A leucine at the end of a helix, surrounded by largely charged and polar neighbours, marked the binding site on the target, a pyruvate kinase alpha/beta domain-containing protein from an uncultured Methanobrevibacter species. All structures were computed, as was every verdict on whether an edit strengthened, weakened or preserved binding; nothing was measured.

Target sequence: MESTIDYTKHTAYKGTIGISDTIARLVIAAVEYSDIKLIVAPTMTGFTARKISNFRPNPIILACCPSKHIAEKVVLNFGVKAVITETFKSMDEMGENIKKIVLKEFDLNKGDLIVITGGFPLGETTSTNSIRIVEI

Starting binder sequence: DYDKELEELVEKVWKEFKKAVKKGDLKGLRKLLEELYKELLKLNPDKALELFLRVVSVLIKRWRKEDGPSDEAIDNVVDVIWDLLDEFDEENQ

Predicted structure:
């Protein structure tokens, strides 16, 4: 079994951590307990992709970015790749576009598991507050 | 063609970049990168931010390859760059 994720990098707080830190830890748990092939982080600012990257997870982190500037920021972080996507209007639209992107651009097959993060409301700079495991 | 000028700028900055990261001198690194951005504004004001990103990506890639820095060292440098990119982006809005 390969080396596992070091959770101690983010344990400085006594009793409260931010929602995005919580979501990043949930993503890492999903990677640890399931055969997750890709981590997908739709992100307006790149912050969630960076938080996940700090855990050094094995799967690639795909950041779905609103602009070239954000995409170029996030790829500086370990294991992050970026695509530029339009702002999604609904969770269904986001899911369908992500499936198309990952099947087309990555070496993935139908039946593979991915984890997708998200934030409500969509299209805002709202912190990531949700996680979805999806079979593609 | 500014690709040649960009390569010369990378080589000029690389020596000072290595000094700063070897010392852990994040203040010096920030100053160096701010000066880099000012130089890029003179070279091409419309693409200065894009060129800045290309240069810092090359610097980090070379640093990882040649010196093998720790994850913490890289994260600290990337944090400085993220802060600068946010500042530069706000100035262009």
């Amino acid at each position: 079994m390969e080396s596992t994720i070091d959770y101690t990098k983010h344990t400085a707080y006594k009793g409260t951590i931010g929602i995005s830190d919580t979501i990043a830890r949930l993503v890492i748990a999903a990677v640890e307990y399931s055969d997750i092939k890709l981590i997908v982080a739709p992100t307006m600012t790149g912050f969630t992709a960076r938080k996940i990257s700090n855990f050094r997870p094995n799967p690639i982190i795909l950041a779905c970015c609103p602009s070239k500037h954000i995409a170029e920021k996030v790829v500086l972080n370990f294991g992050v790749k970026a695509v530029i996507t339009e702002t999604f209007k609904s969770m269904d639209e986001m899911g369908e576009n992500i499936k198309k992107i990952v099947l087309k651009e990555f070496d993935l097959n139908k039946g593979d598991l991915i984890v997708i993060t998200g934030g409500f409301p969509l299209g805002e700079t709202t912190s990531t507050n949700s996680i979805r495991i999806v079979e593609i | 063609d500014y690709d040649k000028e960009l390569e010369e700028l990378v080589e000029k900055v690389w020596k000072e970049f290595k000094k700063a990261v070897k010392k852990g001198d994040l203040k010096g690194l920030r100053k160096l990168l701010e000066e880099l951005y000012k130089e890029l504004l003179k070279l091409n004001p419309d693409k200065a931010l894009e060129l800045f990103l290309r240069v810092v990506s090359v610097l980090i890639k070379r640093w990882r390859k040649e010196d093998g820095p720790s994850d913490e060292a890289i994260d600290n440098v990337v944090d400085v760059i993220w802060d600068l990119l946010d500042e530069f982006d706000e100035e262009n809005q």

The leucine was target Leu76, and the 93-residue minibinder met the site with its third and fourth helices. Each variant was made from, and compared with, the best binder up to that point, called the parent.

## Variant 1

As a result of editing valine 56 to methionine and leucine 85 to valine, predicted affinity increased. Val56 had made no steady contact, whereas the longer Met56 reached target Leu76. Val85 lay against target Lys73, as Leu85 had. Binder Trp82 also gained contact with target Phe47, while binder Glu50 came close to the like charge of target Glu72. Added hydrophobic contact was a plausible cause, although neither edit was tested alone. Both were carried forward.

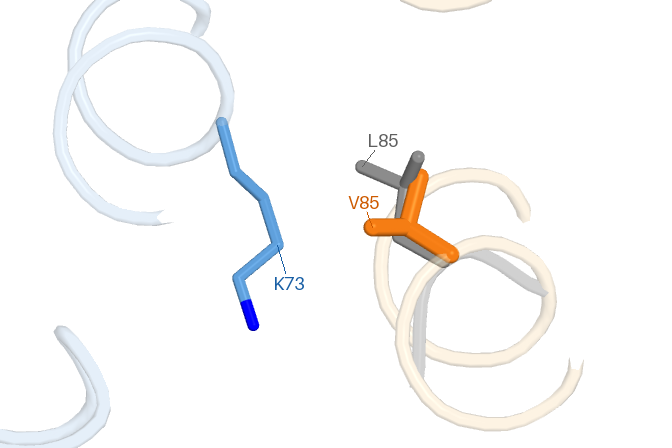
Leucine 85 to valine beside target Lys73, with the old side chain gray, the new one orange and target residues blue. These views use one predicted model apiece and draw its polar contacts as dashes; a bond that most other predictions lack is treated as absent in the text.

## Variant 2

The predicted effect of editing valine 21 to alanine was that binding became stronger. The position lay in the binder's first helix, and neither side chain made steady contact with the target, so the contacts did not explain the gain. Ala21 was kept.

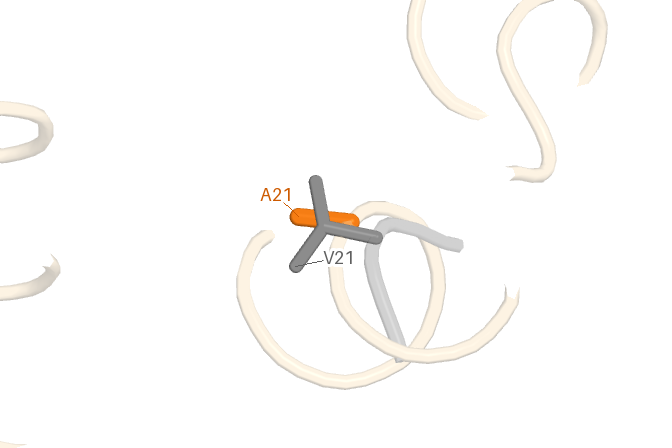
Valine 21 to alanine, with no target residue close enough to draw.

## Variant 3

With aspartate 71 changed to valine and aspartate 79 to glutamate, binding was expected to be much weaker. In the fourth helix, Asp71 had held target Arg56 through a salt bridge, a backbone hydrogen bond and close packing; Val71 retained only the packing. Glu79 preserved the salt bridge to target Arg50. Lost polar contact or the longer glutamate could have been responsible, and both edits were discarded.

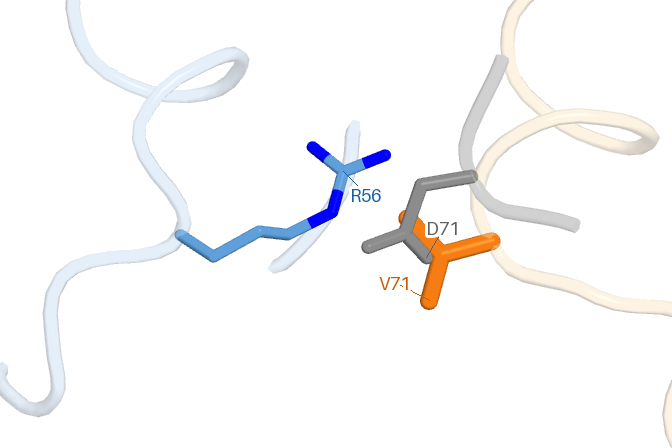
Aspartate 71 to valine beside target Arg56.

## Variant 4

When isoleucine 81 to glutamate was introduced into the parent, predicted binding was greatly weakened. Ile81 had only grazed target Leu76, yet the variant could not be placed reliably on the target. A charge was probably costly beside that leucine, or disturbed the binder's own packing. Ile81 stayed.

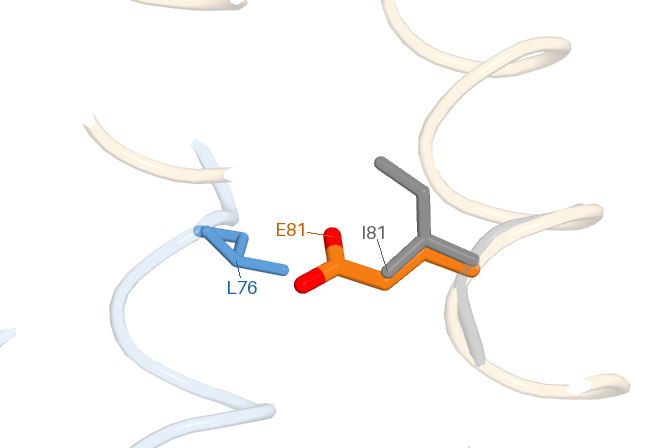
Isoleucine 81 to glutamate near target Leu76.

## Variant 5

The aspartate 75 to glycine variant was predicted to bind far more weakly than the parent. Asp75 had formed a salt bridge with target Arg56, and without it no dependable binding pose emerged. Glycine removed the charge and may also have loosened the fourth helix. The edit was dropped.

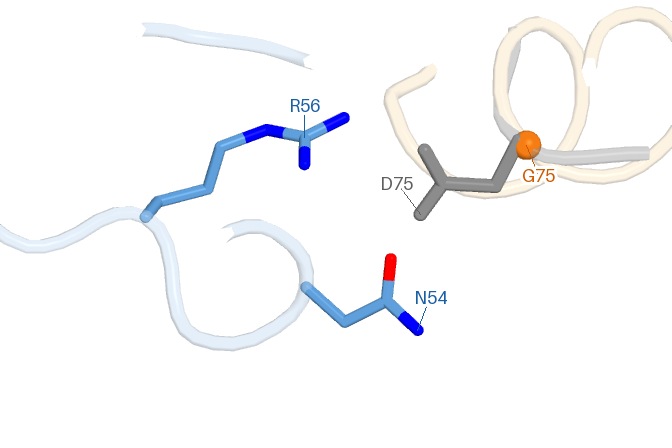
Aspartate 75 to glycine near target Asn54 and Arg56.

## Variant 6

As a result of editing leucine 49 to isoleucine, computed affinity decreased. Leu49, in the third helix, had rested against target His69, which Ile49 only brushed. Branching nearer the backbone apparently suited the histidine ring less well, and leucine was retained.

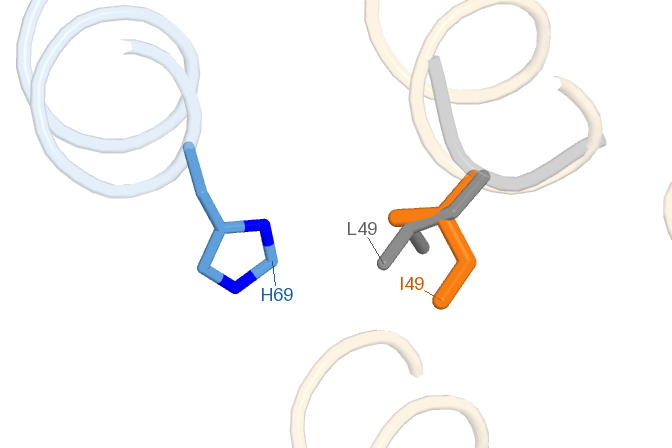
Leucine 49 to isoleucine beside target His69.

## Variant 7

The likely effect of editing glutamate 50 to serine and serine 57 to leucine was that modelled binding grew stronger. Glu50 had formed a salt bridge with target Lys68 but sat close to the negative target Glu72. The small, neutral Ser50 instead hydrogen-bonded to target His69 and Glu72. Further along the third helix, Ser57 had scarcely reached target Leu76, whereas Leu57 settled against both it and target Val75. Relieved repulsion and fuller hydrophobic cover could each have helped. This variant became the parent.

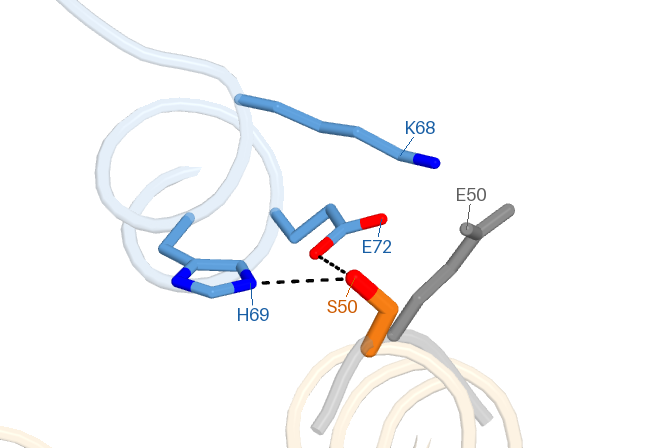
Glutamate 50 to serine among target Lys68, His69 and Glu72.

## Variant 8

After glutamate 8 was changed to arginine and aspartate 71 to alanine, binding was expected to remain essentially unchanged. Position 8, in the first helix, had no steady target contact in either form. Ala71 lost the salt bridge and packing with target Arg56 but kept the backbone hydrogen bond. That bond, which Val71 had lacked, may have mattered more than the charge. The parent was retained.

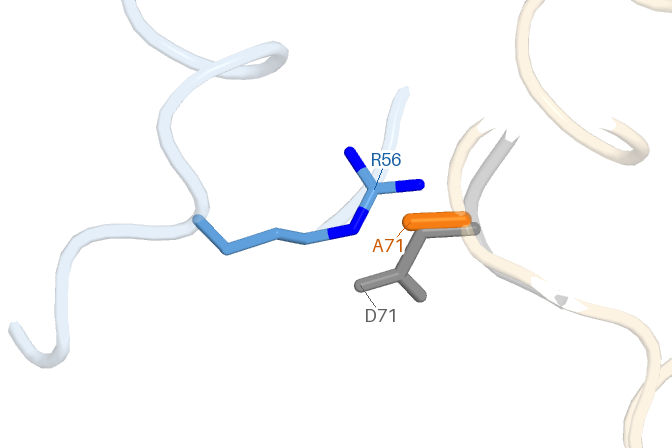
Aspartate 71 to alanine beside target Arg56.

## Variant 9

When glutamate 7 to glutamine was introduced into the parent, modelled binding was left about the same. Neither side chain engaged the target from this first-helix position. Binder Arg64 came near the like charge of target Arg56, with no evident net cost. The edit was not adopted.

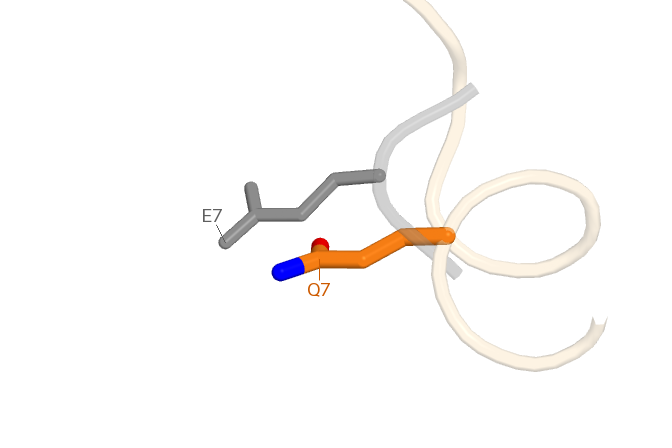
Glutamate 7 to glutamine, with no target residue within drawing range.

## Variant 10

The variant combining methionine 56 to leucine with isoleucine 81 to leucine was predicted to bind far more weakly than the parent. Met56 and Ile81 had both pressed against target Leu76, from different helices, and the edited binder found no convincing pose. Both replacements were hydrophobic, suggesting that shape mattered at one or both positions. Neither was kept.

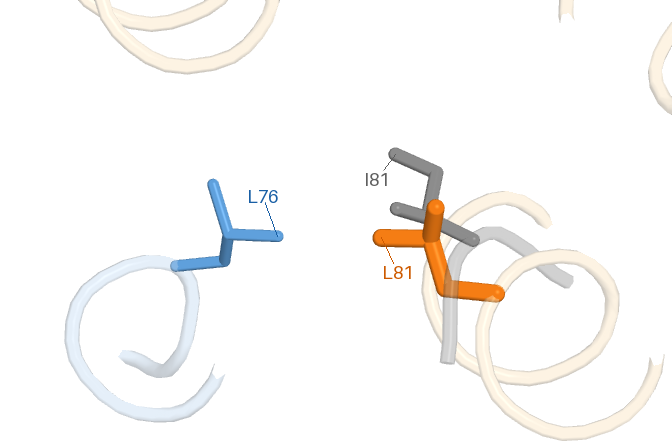
Isoleucine 81 to leucine near target Leu76.

## Variant 11

As a result of editing leucine 49 to glutamate and serine 50 to glutamate, predicted affinity decreased. Glu49 still lay against target His69. Glu50 regained the salt bridge to target Lys68, but gave up the serine's hydrogen bonds and again approached target Glu72. Binder Asp89 gained a hydrogen bond to target His69 and a salt bridge to target Lys73, while binder Trp82 lost packing against target Phe47 and Asn77. Repulsion and poorer packing may have outweighed the new bonds, and the parent stood.

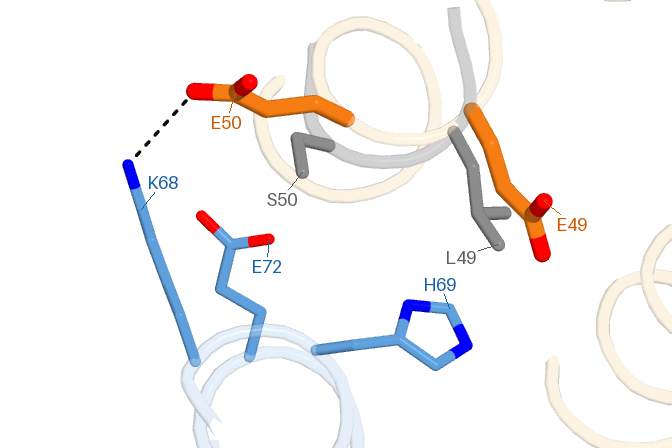
Leucine 49 and serine 50, each changed to glutamate, near target Lys68, His69 and Glu72.

## Variant 12

The predicted effect of editing valine 78 to alanine was that binding became much weaker. Val78 had contacted target Leu76 from the fourth helix, and the variant's position on the target became uncertain. Alanine was probably too small to fill the space beside the leucine. Val78 remained.

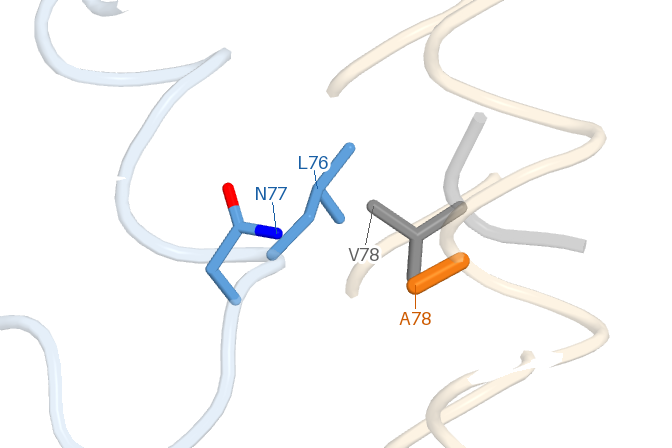
Valine 78 to alanine near target Leu76 and Asn77.

## Variant 13

Changing aspartate 75 to tryptophan and aspartate 89 to glutamine was expected to make binding far weaker. Trp75 lay against target Asn54 and Arg56 but could not replace the salt bridge. Asp89 had skimmed target His69, and Gln89 made similarly faint contact with it and target Lys73. Binder Leu57 also lost contact with target Val75. Given the glycine result, the missing charge at position 75 was the likeliest cause. Both edits were discarded.

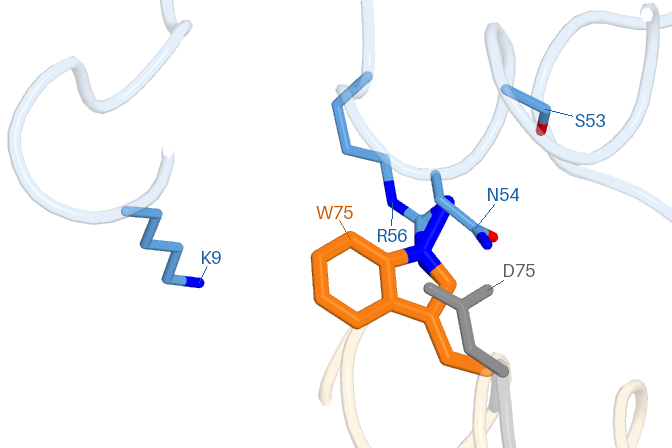
Aspartate 75 to tryptophan near target Lys9, Ser53, Asn54 and Arg56.

## Variant 14

When serine 50 to glutamate and aspartate 71 to serine were introduced into the parent, predicted binding was weakened. Glu50 again traded hydrogen bonds for a salt bridge to target Lys68 and proximity to target Glu72. Ser71 kept only a hydrogen bond to target Arg56, and binder Leu57 slipped off target Val75. Since alanine had been tolerated at position 71, Glu50 was the likelier suspect, though it was not isolated. The parent was unchanged.

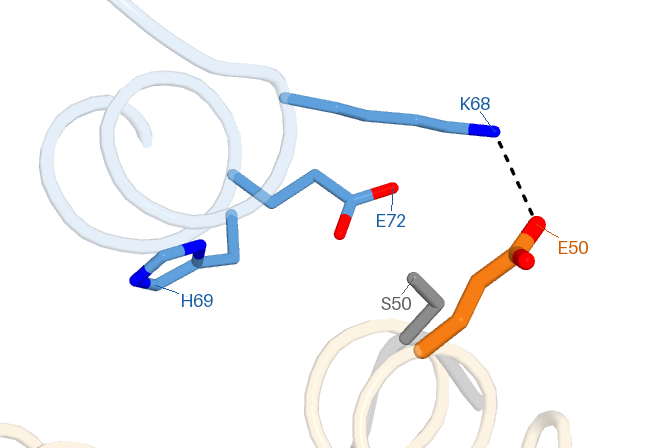
Serine 50 to glutamate among target Lys68, His69 and Glu72.

## Variant 15

The variant pairing leucine 49 to glutamate with aspartate 75 to phenylalanine was predicted to bind far more weakly than the parent. Leu49 had covered target His69 and Asp75 had paired with target Arg56; with both replaced, no reliable complex was obtained. This again suggested a need for Asp75, although Glu49 may have contributed. Neither edit was retained.

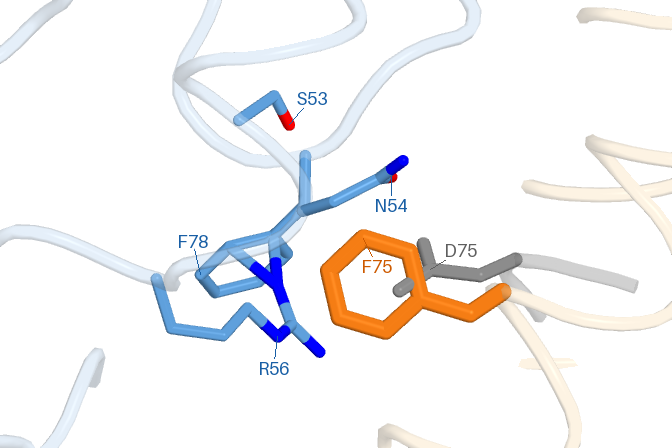
Aspartate 75 to phenylalanine near target Ser53, Asn54, Arg56 and Phe78.

## Variant 16

As a result of editing isoleucine 81 to valine and aspartate 86 to isoleucine, computed affinity fell sharply. Ile81 had contacted target Leu76, and Asp86 had formed a salt bridge with target Lys73. The variant could not be positioned with confidence, so the shorter side chain and the lost charge both remained possible causes. Both edits were dropped.

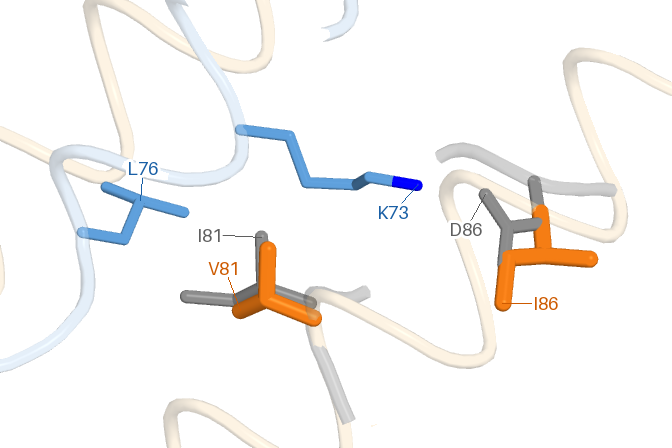
Isoleucine 81 to valine and aspartate 86 to isoleucine near target Lys73 and Leu76.

## Variant 17

The likely effect of editing aspartate 79 to serine was that modelled binding became neither stronger nor weaker. A hydrogen bond to target Arg50 replaced the salt bridge. Binder Val78 lost contact with target Leu76, and binder Arg64 approached target Arg56, without an evident net penalty. A neutral polar partner apparently sufficed for target Arg50, but the parent kept Asp79.

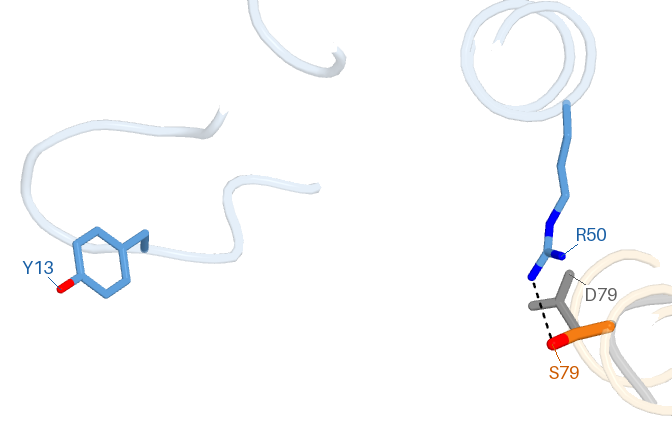
Aspartate 79 to serine near target Tyr13 and Arg50.

## Variant 18

After leucine 53 was changed to lysine and aspartate 86 to glutamine, binding was expected to be much weaker. Leu53 had lain against target Glu72 and Lys73, and Asp86 had paired with the same lysine. The variant yielded no trustworthy pose. Adding a positive charge near target Lys73 while removing its acidic partner was a plausible cause, though the edits were not separated. Neither was kept.

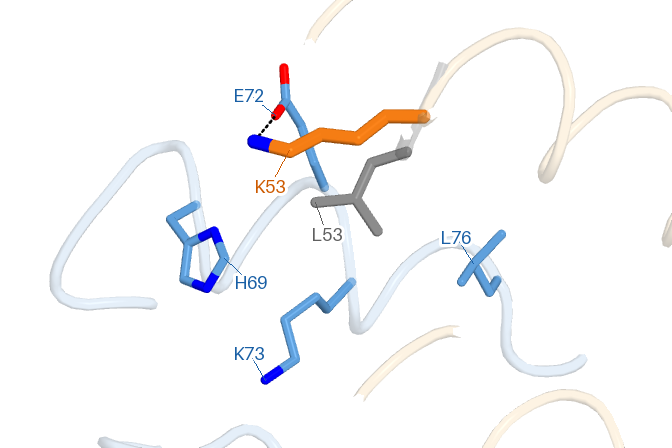
Leucine 53 to lysine near target His69, Glu72, Lys73 and Leu76.

## Final design and target preferences

Variant 7 was the best overall, carrying Ala21, Ser50, Met56, Leu57 and Val85. Its modelled interface was well defined, and it was predicted to bind far better than the starting binder.

Final binder sequence: DYDKELEELVEKVWKEFKKAAKKGDLKGLRKLLEELYKELLKLNPDKALSLFLRVMLVLIKRWRKEDGPSDEAIDNVVDVIWDLVDEFDEENQ

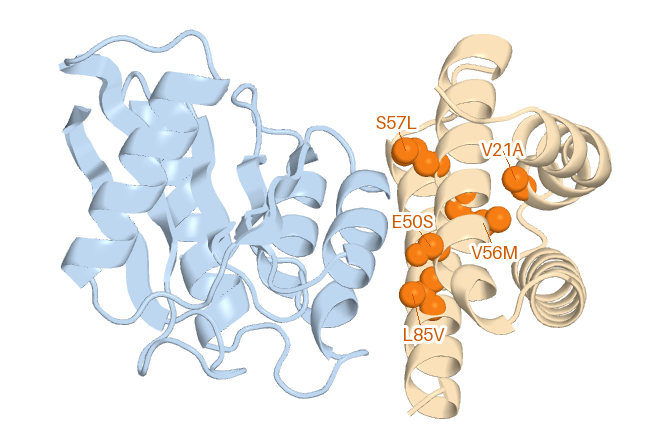
The whole final complex, with the target pale blue, the binder pale orange and side chains that differ from the start as orange spheres.

The predictions favored close hydrophobic cover of target Leu76 by binder Met56, Leu57, Val78 and Ile81. Beside it, binder Trp82, which was never edited, spanned target Gly46, Phe47, Arg50, Lys73 and Val74 and hydrogen-bonded to target Asn77. Binder Leu49 suited target His69, and Leu53 and Val85 lay along target Lys73.

Among polar contacts, the predictions most clearly favored binder Asp75 opposite target Arg56. Paired edits gave less certain support to binder Asp86 opposite target Lys73, and to a small hydrogen-bonding residue at binder position 50. Binder positions 71 and 79 tolerated alanine and serine, respectively, with a hydrogen bond to their arginine partners retained.

The predictions disfavored losing the acid at binder position 75, shrinking Val78, putting a charge at position 81 and replacing Leu49 with isoleucine. More tentatively, they argued against reshaping the other side chains around target Leu76, and against placing like charges beside target Glu72 or Lys73.